User: The target is phosphopantetheine adenylyltransferase from Alkalilimnicola ehrlichii: MAIVAVYPGTFDPLTNGHADLVQRSCRLFDRLIVAVAAYPSPSKRPAFTLDERLALAREVLKDMPGVEVEAFDTLLVDFVRARGATVILRGLRAVSDFEHEFQLASMNRQLIEEVETVFLTPAEQHAYISSSLVREVAALGGDVTRFVPPVVARALARRYSGPNRDGDGDGQGG

The starting design is a 70-residue minibinder: MTIAEIIERSDNAIDAPKAILEYVEEKIASGEIDDEDNMLIIRLKGDTFEVEFDGETWYLPLNKVYRRRR

Folding the sequences together gives this model.
Amino acid sequence: MAIVAVYPGTFDPLTNGHADLVQRSCRLFDRLIVAVAAYPSPSKRPAFTLDERLALAREVLKDMPGVEVEAFDTLLVDFVRARGATVILRGLRAVSDFEHEFQLASMNRQLIEEVETVFLTPAEQHAYISSSLVREVAALGGDVTRFVPPVVARALARRYSGPNRDGDGDGQGG
Amino acid sequence: MTIAEIIERSDNAIDAPKAILEYVEEKIASGEIDDEDNMLIIRLKGDTFEVEFDGETWYLPLNKVYRRRR
Repeated sequence: MAIVAVYPGTFDPLTNGHADLVQRSCRLFDRLIVAVAAYPSPSKRPAFTLDERLALAREVLKDMPGVEVEAFDTLLVDFVRARGATVILRGLRAVSDFEHEFQLASMNRQLIEEVETVFLTPAEQHAYISSSLVREVAALGGDVTRFVPPVVARALARRYSGPNRDGDGDGQGG
Repeated sequence: MTIAEIIERSDNAIDAPKAILEYVEEKIASGEIDDEDNMLIIRLKGDTFEVEFDGETWYLPLNKVYRRRR
């Protein structure tokens, strides 16, 4: 029986930490669906549209066999069930994330009991990278090339270094 | 201290994975662990955490009473 896993997130943008976790998880699952949430967090403005986030993720992950990218706009557990997935994959960046992640996993368990949640730690060099930090640094004119794949770095540069910065809050978080 | 000892000292099934994560982070930071060959995997499957590290697996039932040192 093939093991199908879902790796959900906003991926706004996809970072080297995300890509590393996908690369490392290839050996754990027969099929991995990188599931891009259509709706960003209410407390944040996205750097990229859904279509842009999908295109960037597909370009970054195109050479990883068994990896697919899809959007979802439903409850995660409904998406997981519809794809016949039995695993939800989550990354753990720090100990402080664990209680929150456990709470989410417990909620998902209550909604779809046949699913397991798998937590992986990213490689040390990527452990501190978050999409919100990347957006913040890029919006302030910082160099993000160490934190994201090259195609993402170019997209961020186009997004934030345009000539028209007239008070539209193109910075994220903060 | 070892992962088995961390589990023995933990008050409950939630504290054990946290302490194991701290242990692994310290070992990676010190260079004792090659993170390409020694990945920490934590699975929440049913009512049990399954923790896999360095070729070994521990089972941490959520409803098990862990011993406490007082």

How does it sit?

Model: Its second helix lies against target V95, F98 and F102, with binder K18 forming a salt bridge to target E99. Its first strand pairs with a target strand, binder I42 and L44 making backbone hydrogen bonds to target F119 and T117. These structures and all effects on binding are a model's plausible estimates, not measurements.

User: What do L21->M, I42->M and L44->Y do to the binder?

Model: They are predicted to be very damaging. The original residues touch target V95, F119 and F102/A105, respectively, and the new design has no reliable placement. Tyrosine may crowd the paired strands, but its effect cannot be separated from the others.

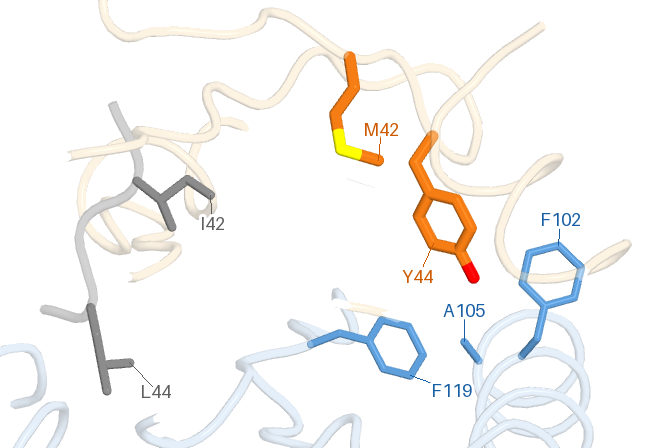
L44->Y and I42->M near target F102, A105 and F119, with the old binder overlaid on the new pose, old side chains gray, new ones orange and target residues blue. Dashes in these pictures mark polar contacts in a single prediction; the description keeps to bonds found in a majority of the models.

User: And E25->D, G46->D and F49->W?

Model: This set is predicted to weaken binding. Binder E25 and G46 only graze the target, while F49, on the second strand, meets target F98 and F102. Tryptophan might be too large there, though the new pose is too uncertain to tell.

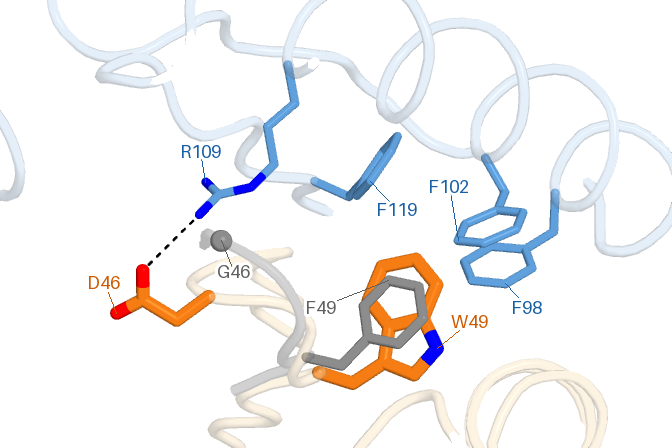
F49->W and G46->D with target F98, F102 and R109.

User: What about K18->F, E22->I and L44->E?

Model: Binding is predicted to weaken greatly, and no dependable pose emerges. The design gives up the lysine that pairs with target E99 and puts a charge where leucine meets target F102. Either could be costly.

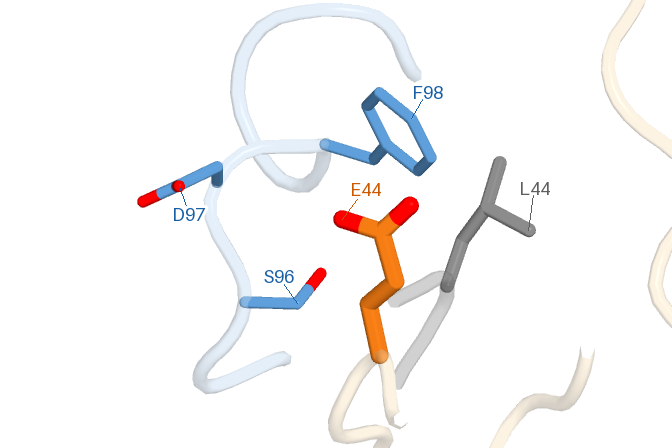
L44->E with target S96, D97 and F98, the old binder overlaid on the new pose.

User: I14->Y, A29->R and M39->W?

Model: These are predicted to be severely damaging. In the reference, still the starting design, helix residue I14 rests on target F102 and loop residue M39 on target R24 and L120. Bulky rings may not fit, but the new contacts are unresolved.

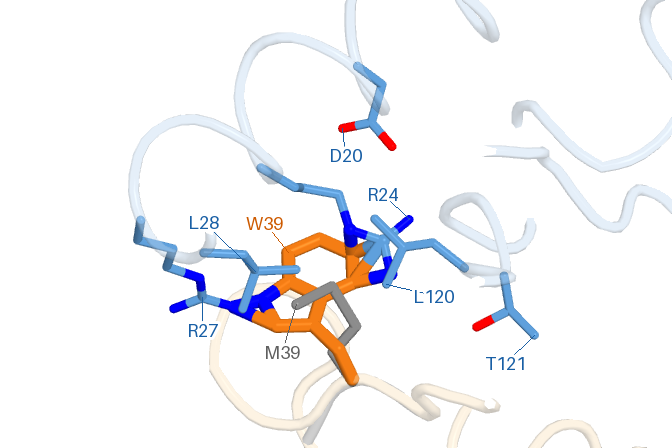
M39->W with target R24, L28 and L120.

User: How about A29->N, M39->E and I42->Y?

Model: Weaker binding is predicted, without a trustworthy pose. Glutamate could suit target R24, but probably replaces methionine poorly against target L120, and tyrosine may crowd target F119.

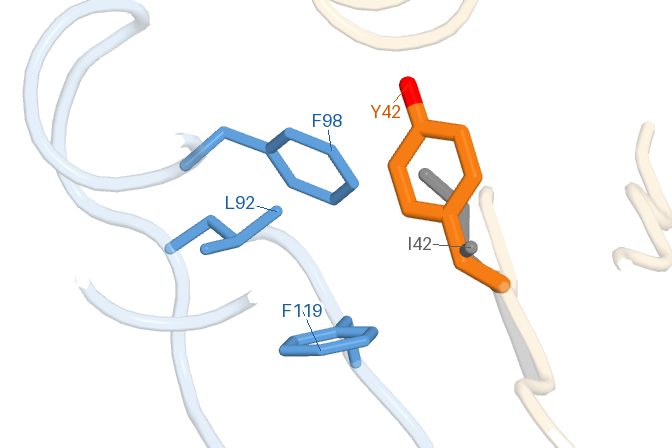
I42->Y with target L92, F98 and F119.

User: What follows from P17->V, V65->T and R70->Q?

Model: They are predicted to strengthen binding greatly, and this design becomes the reference. Binder V17 touches target F98 as proline did, and binder I14 and L21 now join it, although L21 leaves target V95. Loop positions 65 and 70 make no lasting contact before or after. Valine restores the backbone NH that proline lacks, which may help the helix settle, but no design tests it alone.

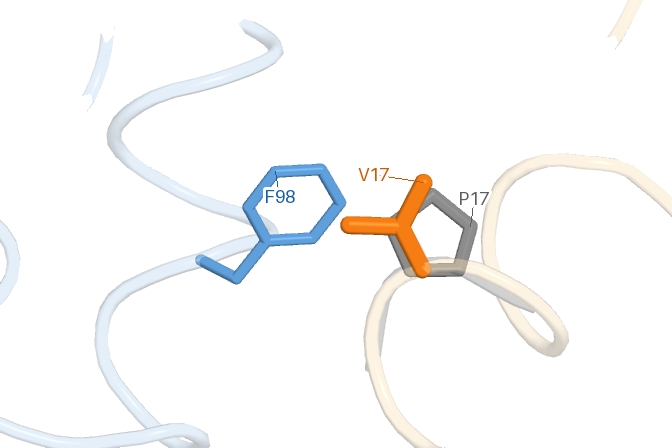
P17->V with target F98.

User: And I33->D, M39->I and L44->W?

Model: The combination is predicted to be damaging. Binder D33 brings a negative charge near target E124. I39 keeps target R24 but loses target L28 and L120, perhaps for lack of reach. W44 retains the backbone bond and target F102, but loses target A105.

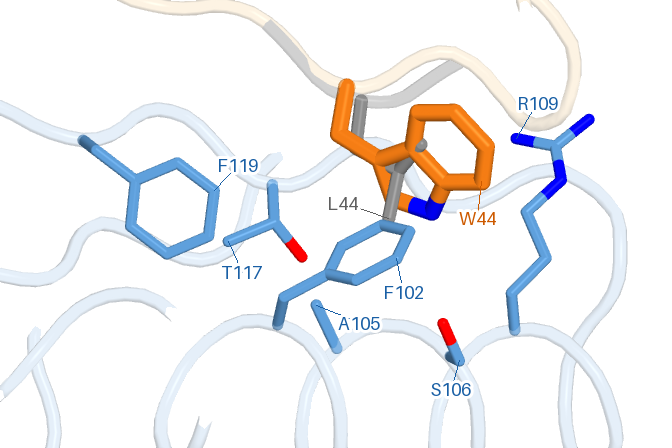
L44->W with target F102, A105 and T117.

User: What about I14->V, R43->H and L44->E?

Model: They are predicted to weaken binding. Binder H43 gains a hydrogen bond to target E116 and E44 a salt bridge to target R109, while V14 adds contact with target E99. However, binder M39 and I41 both leave target L28. The polar gains may not repay that loss, or the cost of a carboxylate against target F102.

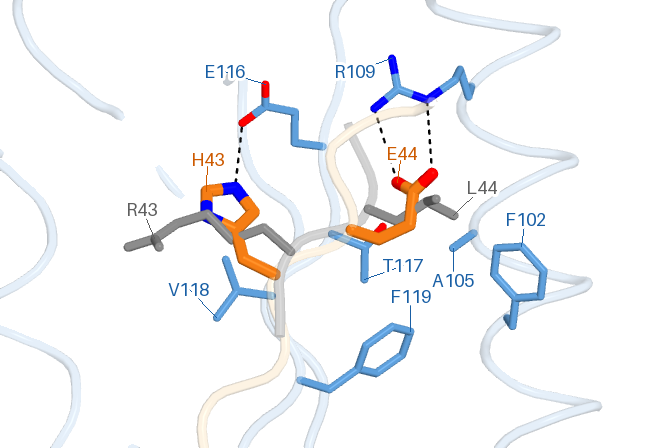
L44->E and R43->H with target F102, R109, E116 and V118.

User: E25->L, I28->Y and N38->D?

Model: This set is predicted to be advantageous and is carried forward. Where binder E25 only brushed target V95, leucine rests against target A94 and T121, plausibly extending the helix's nonpolar face. Binder Y28 makes only glancing contact, and D38 nothing steady. Elsewhere, binder L21 shifts from target F98 back to V95, and D35 settles against target R24.

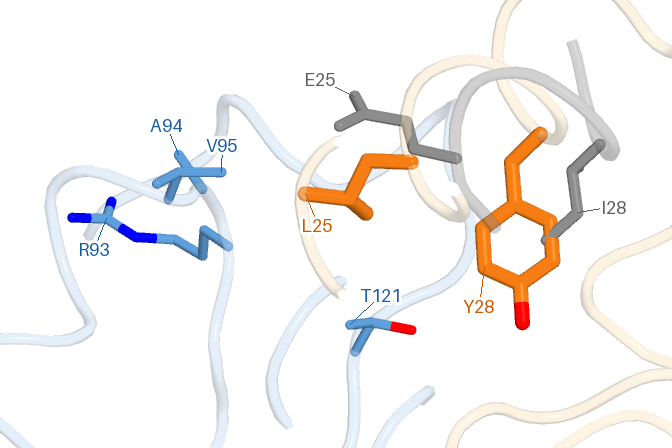
E25->L and I28->Y with target A94, V95 and T121.

User: How do K18->L, D35->Q and K45->N fare?

Model: A large loss of binding is predicted, with no credible placement. In the reference, binder K18 and D35 form salt bridges with target E99 and R24, and K45 lies against target E116. All the replacements are neutral, so lost charge pairing is a likely cause.

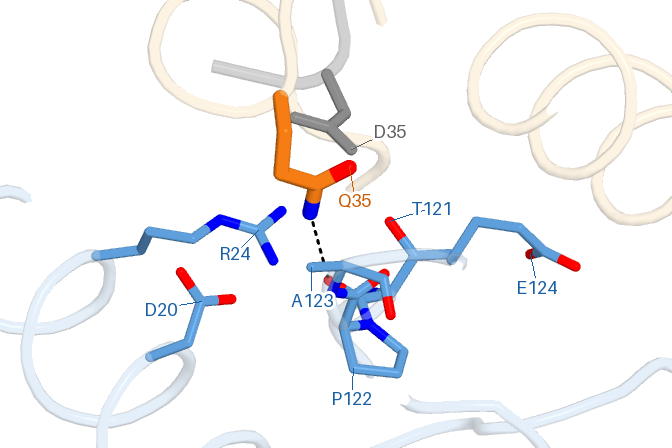
D35->Q with target R24, A123 and E124.

User: And E22->M, L44->Y and F49->Y?

Model: They are predicted to be highly damaging. Binder E22 originally touches target V95, while L44 and F49 share target F102. Two tyrosines may be too bulky or polar for that patch, though the new arrangement is uncertain.

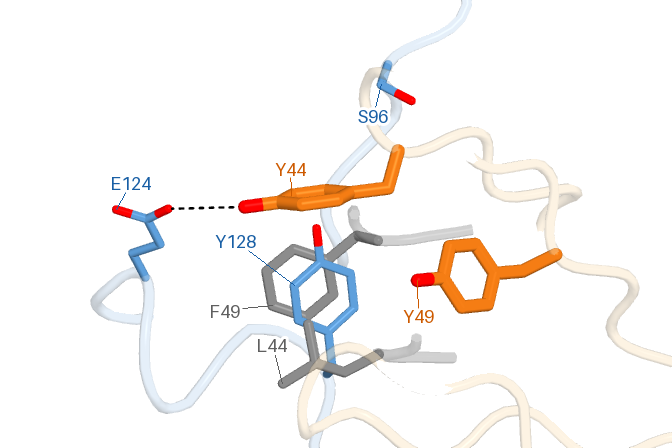
L44->Y and F49->Y with target S96, E124 and Y128, the old binder overlaid on the new pose.

User: What about I14->V, K27->L and E50->R?

Model: These are predicted to strengthen binding, giving a new reference. Binder V14 touches target F98 and F102 just as isoleucine did, and positions 27 and 50 have no steady contact either way. Binder R43 gains packing against target E116, while L44 loses target A105. The contacts do not clearly explain the gain.

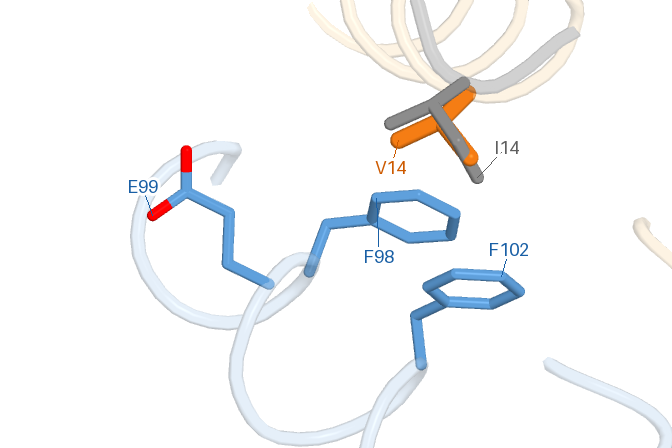
I14->V with target F98, E99 and F102.

User: I42->G, R43->M and G46->I?

Model: Binding is predicted to weaken sharply, and the pose becomes unreliable. Glycine removes the side chain covering target F119 and may loosen the strand, while methionine cannot keep the salt bridge to target E116. Isoleucine could also strain the loop whose backbone bonds to target R109.

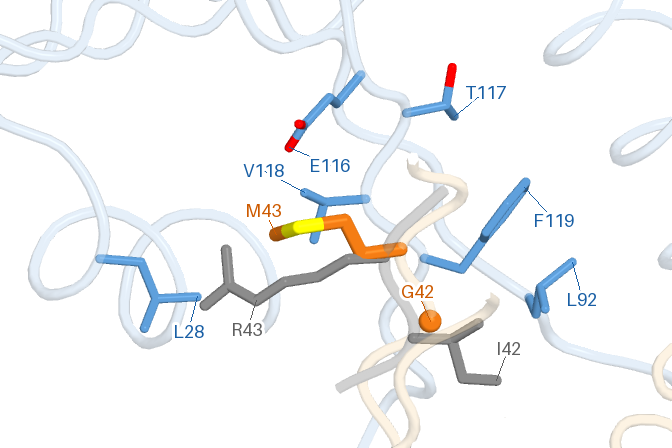
R43->M and I42->G with target E116, V118 and F119.

User: How about V14->I, L25->E and I33->V?

Model: The set is predicted to be damaging. Binder position 14 keeps its partners and 33 still has none, but E25 loses leucine's packing against target A94 and T121. The salt bridge from binder D35 to target R24 also disappears. This supports leucine at 25 without isolating it.

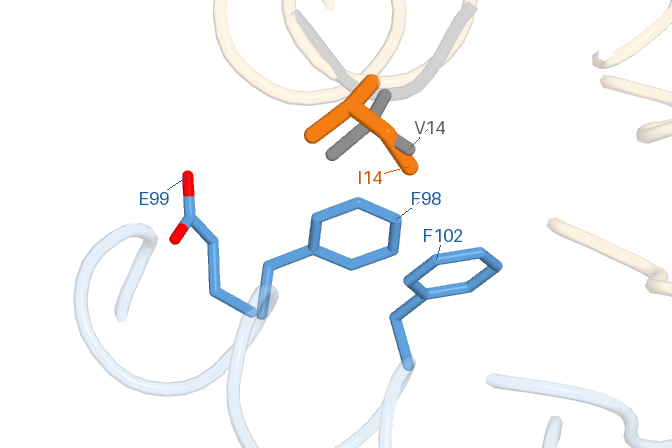
V14->I with target F98, E99 and F102.

User: What do L40->P, L44->Y and L62->E do?

Model: They are predicted to weaken binding greatly. Binder Y44 keeps its backbone bond and adds a hydrogen bond to target R109, but E62 puts a charge against target F102, and L25 loses target A94 and T121. Binder P40 touches the target lightly, as leucine did, yet may distort the approach to the strand.

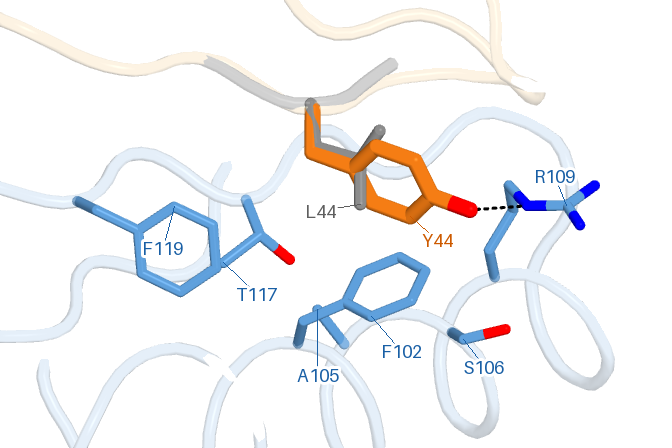
L44->Y with target F102, A105 and R109.

User: And L21->F, D35->K and K45->N?

Model: These are predicted to be very damaging, leaving no well-defined pose. Lysine reverses the charge that paired with target R24, and asparagine removes a positive charge beside target E116. Phenylalanine may also overfill leucine's place against target L92 and V95.

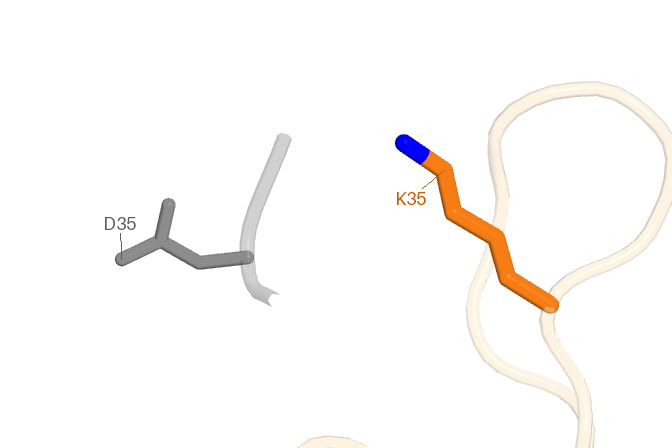
D35->K, with the old binder overlaid on the new pose and no target residue near enough to draw.

User: Which design is best overall?

Model: The one carrying I14->V, P17->V, E25->L, K27->L, I28->Y, N38->D, E50->R, V65->T and R70->Q. It is predicted to bind far better than the start, with a confidently modelled interface.

Its sequence is: MTIAEIIERSDNAVDAVKAILEYVLELYASGEIDDEDDMLIIRLKGDTFRVEFDGETWYLPLNKTYRRRQ

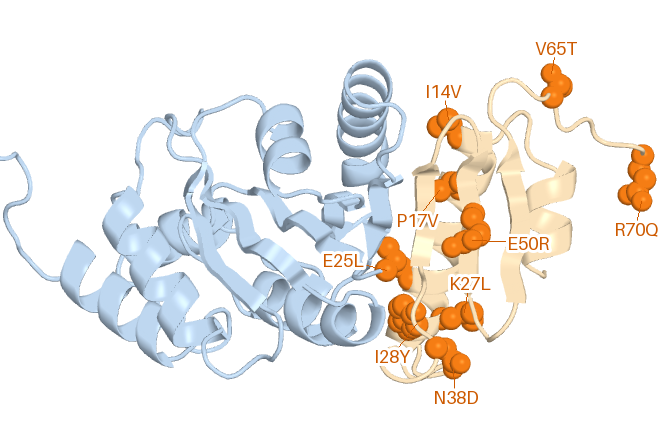
The final complex, with the target pale blue, the binder pale orange and substituted side chains as orange spheres.

User: What does this target want from a binder?

Model: Substitutions always come in groups here, so individual preferences are inferred. The predictions favor compact nonpolar residues along the binder's helix: valines at 14 and 17 against target F98, and leucines at 21 and 25 against target V95 and A94. They also favor backbone pairing with target T117 and F119, with binder M39, I41 and I42 covering nearby nonpolar side chains, and binder L44, F49 and L62 surrounding target F102.

Around this core they favor complementary charges: binder K18 with target E99, D35 with target R24, R43 with target E116 and D47 with target R109. They disfavor sets that remove the charges at binder 18, 35 or 43, replace G46, put acids against target F102, or add bulkier aromatics at 39, 42, 44 or 49, even when a new hydrogen bond appears.